The target is the ChsH2 C-terminal OB-fold domain-containing protein from Burkholderiales, possibly a single domain of it: MSPVAASPAPLTLSRCADCGRLDGAGRTVCAGCLSFRLEPVEAPGSGRLATWTTIRRAPSQFREDAPYDVAVVDLDAGPRVTGRLAAGGAVPEVGAAVRALACDAPYLLFELLPAAPSDSPDASPR

The starting design is a 65-residue minibinder: QRYYDLAERNFRENFAGAPGLFEFPTDPNIYATVHFRTPDGRNLRADLYFDPKTGEIRILYIEEQ

The predicted pose of the binder on its target:
């Protein structure tokens, strides 16, 4: 239904039934009020890159993946989540727009969107 | 320096212990480069060493940009 060729994949987030806070999936307790009453909700996987790191020497189970990028994303839906940043895209910049991709791995996967209107220096004269 | 504490906090809060990225506490030492923006707007990169068994983070050096 999306008219854009590359729509963000939906993410399952966790909403606290007691305080309404949204967090990423996989939590056992609400980060805001410490409630255990968490329910799943779906949200668009769009957001902005908050920080990222390149793992140059990885743990044993990911050694053949290295180097790879790990991204922390501020989702437009509100919570901050962590995942991998897909290789082969534009150079990552803090603040760049990203979208979630469908992924069977035990982690979220994001990719950089082209021509981001963020503070990205890809269009700046720097 | 001042930015060393920021780099350590950024890595510890955002990446250390992230599910599916490391196995704690059994994994060997990690070498990583973290990229972050300071509150005053500078873009930094920091090379670091992380020991998942002890939680130790050692910032090797920081470079602006």
């Amino acid at each position: 239904m999306s008219p854009v060729a590359a729509s963000p994949a939906p993410l399952t987030l966790s909403r606290c039934a007691d305080c309404g806070r949204l967090d990423g999936a996989g939590r056992t307790v609400c980060a805001g009020c410490l409630s255990f009453r968490l329910e799943p909700v779906e949200a668009p996987g769009s957001g902005r890159l908050a920080t990222w790191t390149t793992i140059r020497r990885a743990p044993s189970q990911f050694r053949e993946d290295a180097p790879y990028d790990v991204a922390v994303v501020d989702l437009d839906a509100g919570p901050r989540v962590t995942g991998r940043l897909a290789a082969g895209g534009a150079v990552p910049e803090v603040g760049a727009a990203v979208r979630a991709l469908a992924c069977d791995a035990p982690y979220l996967l994001f990719e950089l969107l082209p021509a981001a209107p963020s503070d990205s220096p890809d269009a700046s004269p720097r | 320096q001042r930015y060393y504490d920021l780099a350590e906090r950024n890595f510890r809060e955002n990446f250390a212990g992230a599910p599916g990225l490391f196995e704690f506490p059994t994994d060997p030492n990690i070498y990583a480069t973290v990229h972050f923006r300071t509150p005053d707007g500078r873009n930094l990169r920091a090379d670091l060493y992380f020991d998942p068994k002890t939680g130790e983070i050692r910032i090797l050096y920081i470079e602006e940009q």

The site centers on the target strand running from Thr51 to Arg57. The binder's first strand pairs with it through backbone hydrogen bonds from Tyr31, Thr33 and His35. Binder Phe15, on the helix, rests on target Thr51, Trp52, Thr53, Val70 and Val72. A long binder loop joins helix to strand and reaches target Ile55, Pro59, Val70 and Thr82.

None of these binders has been made or assayed, and every structure and binding outcome is computed. Each step mutates the incumbent, the best binder up to that point.

## Step 1: positions 21 and 32

The variant with methionine in place of Leu21 and isoleucine in place of Ala32 is predicted to show weaker binding than the incumbent, here the starting design. Loop residue Leu21 lies against target Val70, and strand residue Ala32 against target Ile55. The larger side chains may fit poorly, but the variant has no reliable pose to confirm this. Neither is kept.

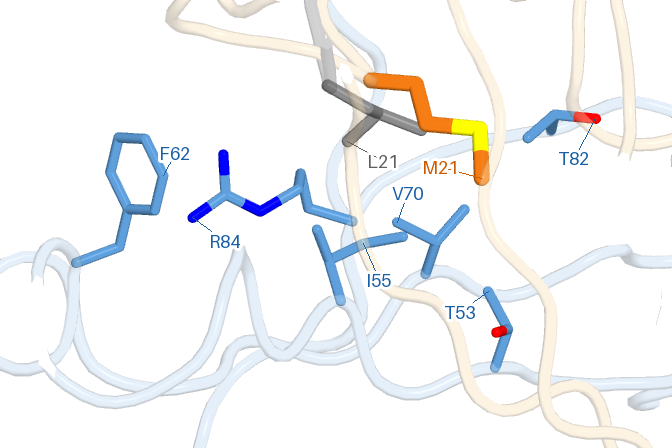
Methionine in place of Leu21 near target Ile55, Phe62 and Val70, with the old side chain gray, the new one orange and target residues blue. Each close-up shows one of several predicted models, with close polar atoms joined by dashes; the text follows the consensus of the predictions, so the two can differ.

## Step 2: positions 11 and 36

Here lysine in place of Phe11 and leucine in place of Phe36 lower predicted binding sharply, and both are dropped. The phenylalanines only graze the target, Phe11 at Thr53 and Phe36 at Thr51 and Val94. They may instead hold the binder's helix and sheet together, though the variant's pose is too uncertain to tell.

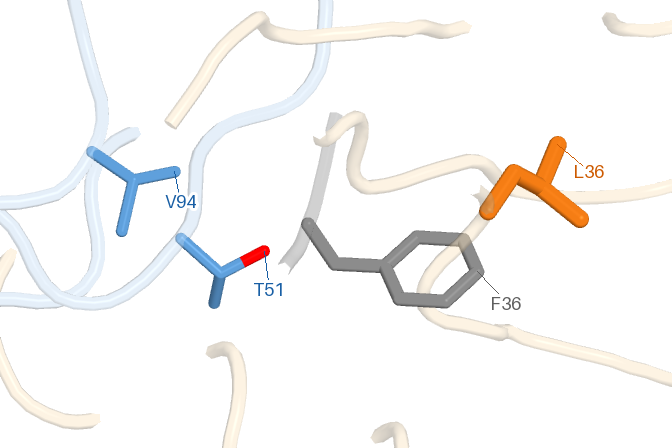
Leucine in place of Phe36 near target Thr51 and Val94, with the variant overlaid on the earlier pose.

## Step 3: positions 22, 27 and 32

With leucine in place of Phe22, serine in place of Asp27 and glycine in place of Ala32, one would expect the binder to bind more weakly than the incumbent. Phe22 and Ala32 contact target Ile55, and Asp27 contacts target Pro59. All three side chains shrink, which could cost packing, but no dependable pose emerges. The incumbent stays.

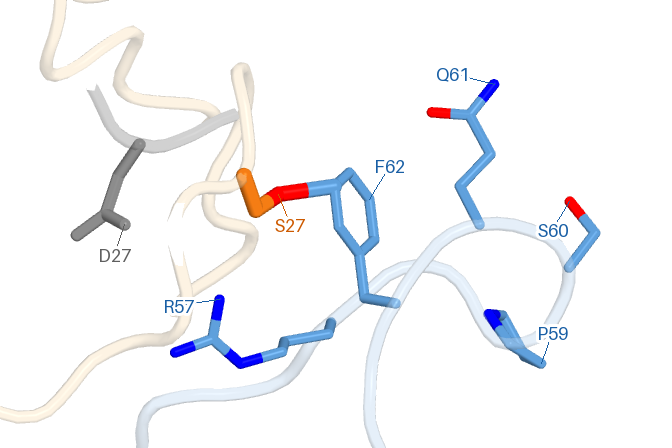
Serine in place of Asp27 near target Pro59, Ser60 and Gln61.

## Step 4: positions 22 and 34

The mutant with leucine in place of Phe22 and asparagine in place of Val34 should, by prediction, bind more avidly than the incumbent. Leu22 gives up the contact with target Ile55. Asn34 sits on target Thr53 as valine does, but adds hydrogen bonds to that residue and to the backbone of target Trp52. Binder Asp27 also gains one to the backbone of target Ser60. An amide plausibly suits this polar strand edge, although neither mutation is isolated. Both carry forward.

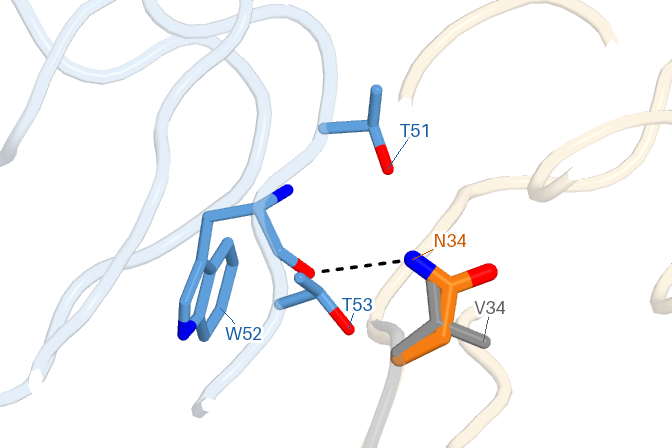
Asparagine in place of Val34 beside target Thr51, Trp52 and Thr53.

## Step 5: positions 24, 29 and 55

According to the prediction, lysine in place of Phe24, glutamate in place of Asn29 and arginine in place of Gly55 make the binder far better at holding the target. All three join the incumbent.

Their own contacts do not explain the gain. Binder Lys24 and Arg55 make no lasting target contact, and Glu29 keeps the existing backbone hydrogen bond to target Arg57. Elsewhere, binder Leu21 now packs against target Pro59 and Leu22 against target Phe62, while Asn14 loses a hydrogen bond to target Arg80. The mutations may act indirectly by reseating the loop.

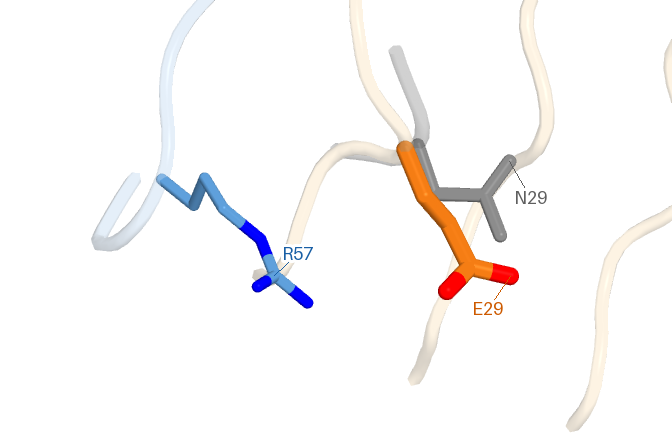
Glutamate in place of Asn29 beside target Arg57.

## Step 6: positions 15 and 20

Valine in place of Phe15 and tryptophan in place of Gly20 leave the predicted hold on the target looser, and neither is kept. Trp20 trades glycine's backbone hydrogen bond to target Arg84 for packing against target Phe62, Val70, Arg84 and Tyr107. Val15, however, loses the whole patch that phenylalanine covers. The new loop contacts apparently cannot make up for that helix anchor.

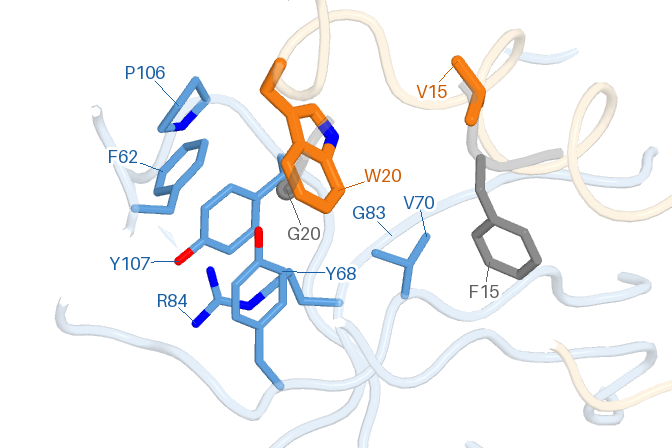
Tryptophan in place of Gly20 and valine in place of Phe15, with target Phe62, Val70, Arg84 and Tyr107 and the old binder overlaid on the new pose.

## Step 7: positions 21, 27 and 29

The variant with serine in place of Leu21, asparagine in place of Asp27 and asparagine in place of Glu29 is expected to show much weaker binding than the incumbent. Ser21 loses target Ile55 and only brushes Pro59. Asn27 loses aspartate's hydrogen bonds to target Ser60, and Asn29 the backbone bond to target Arg57. Binder Leu22 also leaves target Phe62, so the loop seems to let go as a unit. The variant is discarded.

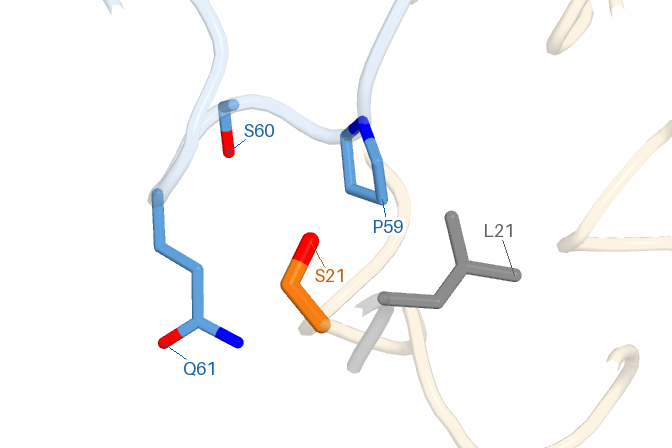
Serine in place of Leu21 near target Pro59, Ser60 and Gln61, with the old binder overlaid on the new pose.

## Step 8: positions 29, 30 and 32

Here tryptophan in place of Glu29, glutamine in place of Ile30 and glutamine in place of Ala32 lower computed binding, so the incumbent stands. Trp29 retains the backbone bond to target Arg57, and Gln32 still touches target Ile55. Gln30 keeps target Pro59 but loses Ile55, and binder Leu21 slips off Pro59. Polar amides are probably poor partners for this hydrophobic patch.

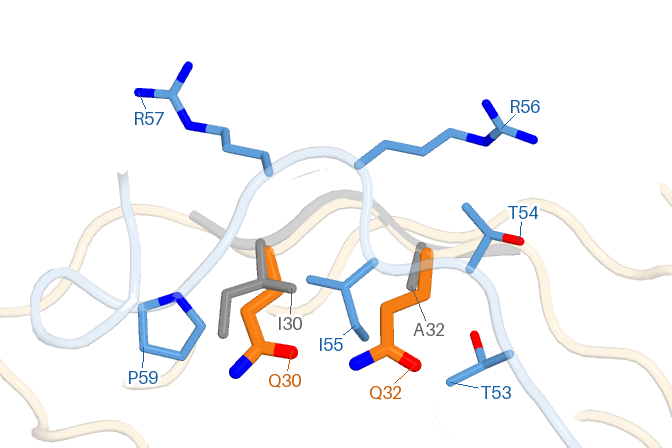
Glutamine in place of both Ile30 and Ala32, near target Ile55 and Pro59.

## Step 9: positions 33 and 43

One would expect the variant with aspartate in place of Thr33 and tyrosine in place of Asn43 to bind about as tightly as the incumbent. Asp33 preserves the strand pairing and turns a hydrogen bond with target Arg56 into a salt bridge. Tyr43 improves on a glancing contact with target Val94 and hydrogen-bonds to the backbone of target Pro92. These additions bring no net predicted benefit and are not adopted.

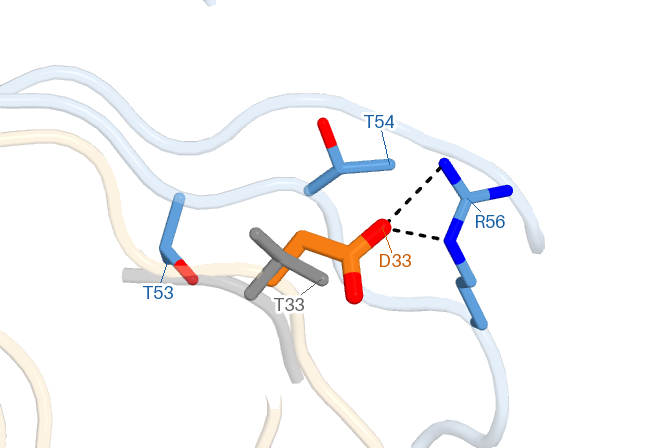
Aspartate in place of Thr33 beside target Thr53, Thr54 and Arg56.

## Step 10: positions 18, 31 and 37

The mutant with asparagine in place of Ala18, tryptophan in place of Tyr31 and leucine in place of Arg37 is predicted to bind much as the incumbent does. Trp31 reproduces tyrosine's backbone pairing and packing with target Arg56 and Arg57, suggesting that either ring serves. Asn18 leaves target Thr82, and Leu37 still touches target Val94 but cannot hydrogen-bond to its backbone. The incumbent is unchanged.

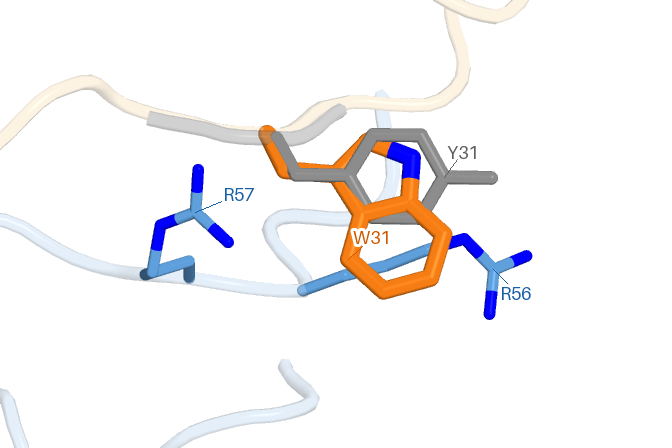
Tryptophan in place of Tyr31 beside target Arg56 and Arg57.

## Step 11: positions 21, 22 and 34

According to the prediction, proline in place of Leu21, aspartate in place of Leu22 and serine in place of Asn34 make the binder far worse at holding the target. The pose shifts, and Pro21 merely skims target Arg57 and Pro59. Asp22 exchanges target Gln61 and Phe62 for hydrogen bonds to Ser60, whose backbone binder Asp27 releases. Ser34 hydrogen-bonds to target Thr53, but the new polar contacts seem a poor trade for the leucines' packing. None is kept.

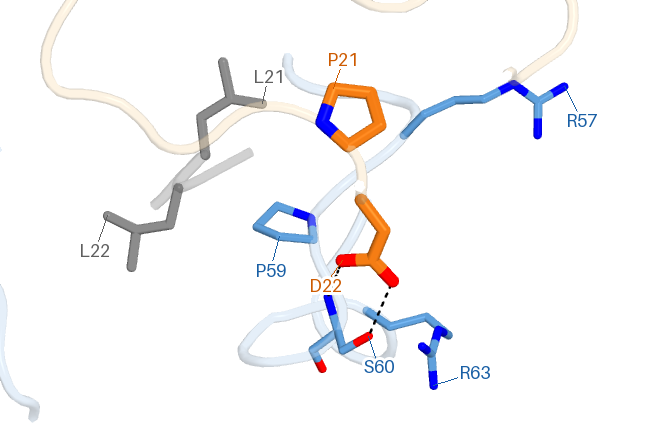
Aspartate in place of Leu22 and proline in place of Leu21 near target Pro59 and Ser60, with the old binder overlaid on the new pose.

## Step 12: positions 14, 21 and 31

Isoleucine in place of Asn14, phenylalanine in place of Leu21 and leucine in place of Tyr31 leave the modelled hold far looser, and all are dropped. The binder shifts, with position 14 moving from target Thr51 and Val72 to Thr53 and Val70, and Phe15 leaving target Thr51 and Trp52. Phe21 loses target Ile55 and Pro59, so hydrophobicity alone may not suffice there. Leu31 maintains the strand pairing but no longer packs against target Arg56.

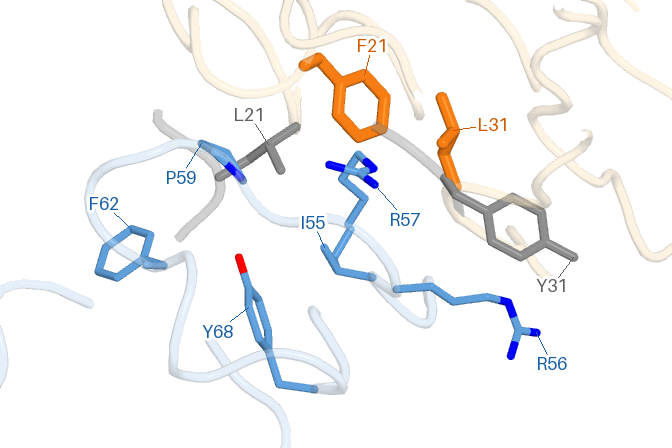
Leucine in place of Tyr31 and phenylalanine in place of Leu21 near target Ile55, Arg56, Arg57 and Pro59.

## Step 13: positions 15 and 31

The variant with leucine in place of Phe15 and arginine in place of Tyr31 is predicted to show weaker binding than the incumbent. Like valine, leucine fails to engage the patch under Phe15, which suggests a need for the ring's size and shape. Arg31 keeps the backbone pairing but loses its packing against target Arg56 and brings positive charge close to target Arg57. Either mutation could be responsible, and neither is kept.

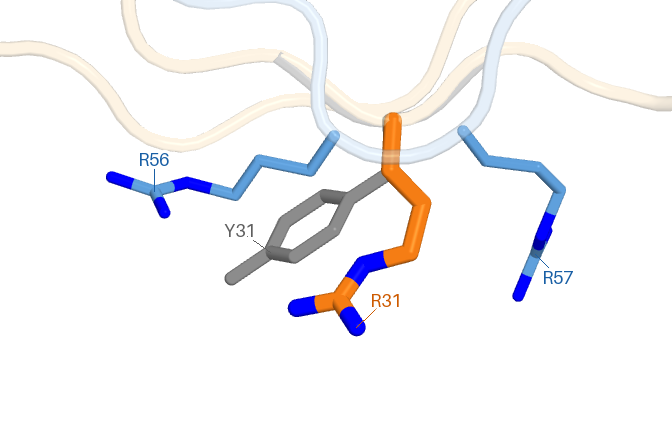
Arginine in place of Tyr31 beside target Arg56 and Arg57.

## Step 14: positions 21, 22 and 28

Here glutamine in place of Leu21, glycine in place of Leu22 and glycine in place of Pro28 lower predicted binding greatly. Gln21 abandons target Ile55 and Pro59 to graze Pro106 and Tyr107. Neither glycine holds a target contact, and binder Asp27 loses target Pro59 and Ser60. With less hydrophobic surface and more backbone freedom, the loop probably cannot stay seated. The incumbent remains.

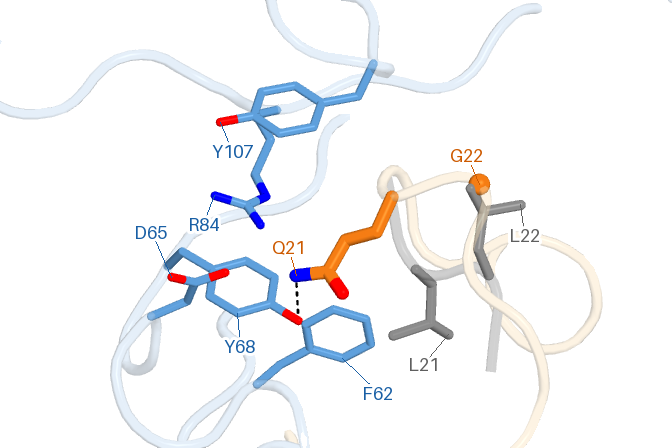
Glutamine in place of Leu21 and glycine in place of Leu22, with target Phe62, Arg84 and Tyr107 and the old binder overlaid on the new pose.

## Step 15: positions 19 and 37

With alanine in place of Pro19 and tryptophan in place of Arg37, one would expect weaker binding than the incumbent's. Trp37 touches target Val94 without arginine's hydrogen bond, but so does Leu37 in step 10, with no net predicted penalty. Ala19 loses light contacts with target Val70 and Thr82. Tryptophan's bulk or the loss of proline's rigidity may matter, though the contacts do not settle it. Both are set aside.

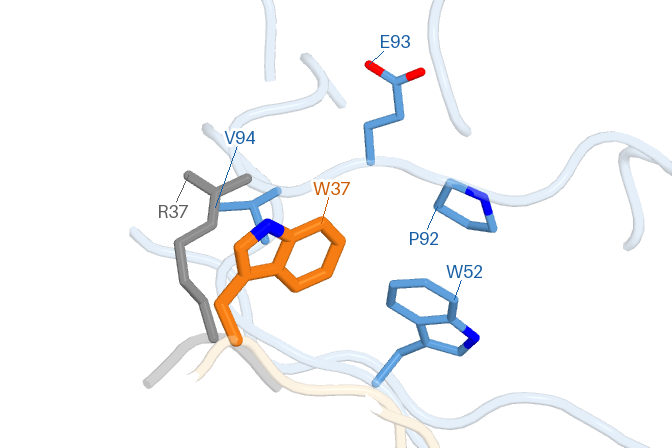
Tryptophan in place of Arg37 near target Trp52, Pro92 and Val94.

## Step 16: positions 23 and 45

The mutant with aspartate in place of Glu23 and tyrosine in place of Arg45 should, as modelled, bind about as avidly as the incumbent. The shorter Asp23 retains only a slight contact with target Pro59. Tyr45 removes a positive charge near target Arg56 and forms no stable contact of its own. The effects may be small or may cancel, and neither mutation carries forward.

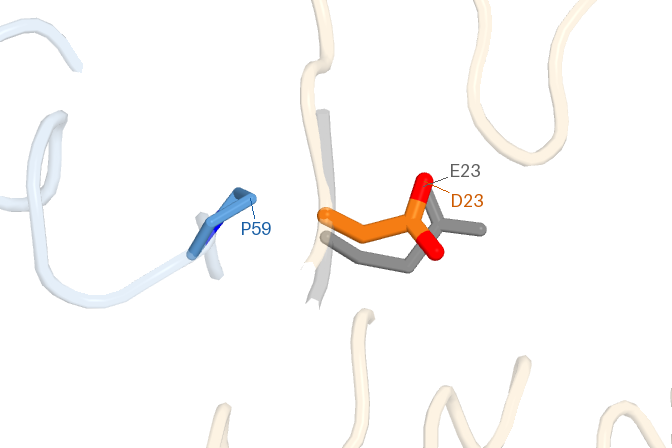
Aspartate in place of Glu23 beside target Pro59.

## Step 17: positions 23 and 37

According to the prediction, aspartate in place of Glu23 and lysine in place of Arg37 make the binder no better or worse at holding the target. Asp23 again draws back from target Pro59, and Lys37 touches target Val94 without the hydrogen bond. Binder Gly20 switches its backbone bond from target Arg84 to Thr82. These contacts appear negotiable, and the incumbent stays.

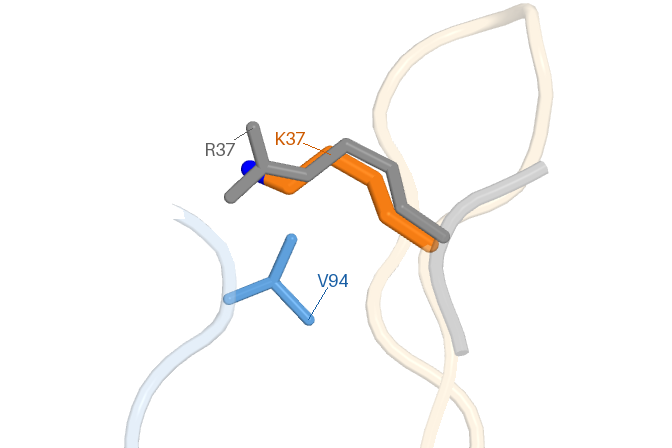
Lysine in place of Arg37 beside target Val94.

## What the predictions favor

The best design overall comes from step 5: QRYYDLAERNFRENFAGAPGLLEKPTDPEIYATNHFRTPDGRNLRADLYFDPKTREIRILYIEEQ

It carries Leu22, Lys24, Glu29, Asn34 and Arg55. Its modelled interface is confident, and it is predicted to bind far better than the start.

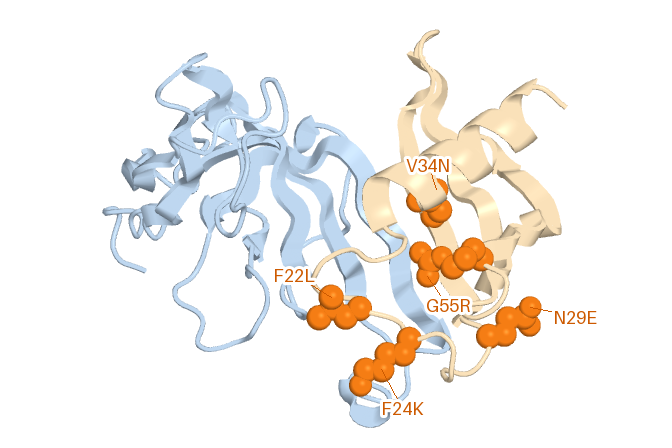
The final complex, with the target pale blue, the binder pale orange and side chains that differ from the start as orange spheres.

The predictions favor a binder strand paired with the target's Thr51 to Arg57 edge through positions 31, 33 and 35. They favor an aromatic ring at 31 against target Arg56 and Arg57, asparagine at 34 beside target Thr53, and phenylalanine at 15 over the patch around target Val70 and Val72. Target Ile55 and Pro59 appear to want aliphatic partners, supplied by binder Leu21, Ile30 and the small Ala32. Binder Leu22 against target Phe62 and Asp27 bonded to target Ser60 secure the loop. Positions 23, 33, 37, 43 and 45 tolerate some change.

Since mutations always come in groups, the cautions are inferences. The predictions disfavor replacing Phe15, Leu21 or Ala32, making Leu22 or Ile30 polar, adding glycines to the loop, placing positive charge at 31, and changing Phe11 and Phe36 together. They also suggest that extra contacts are worth little when the helix or loop loses its seat on the target.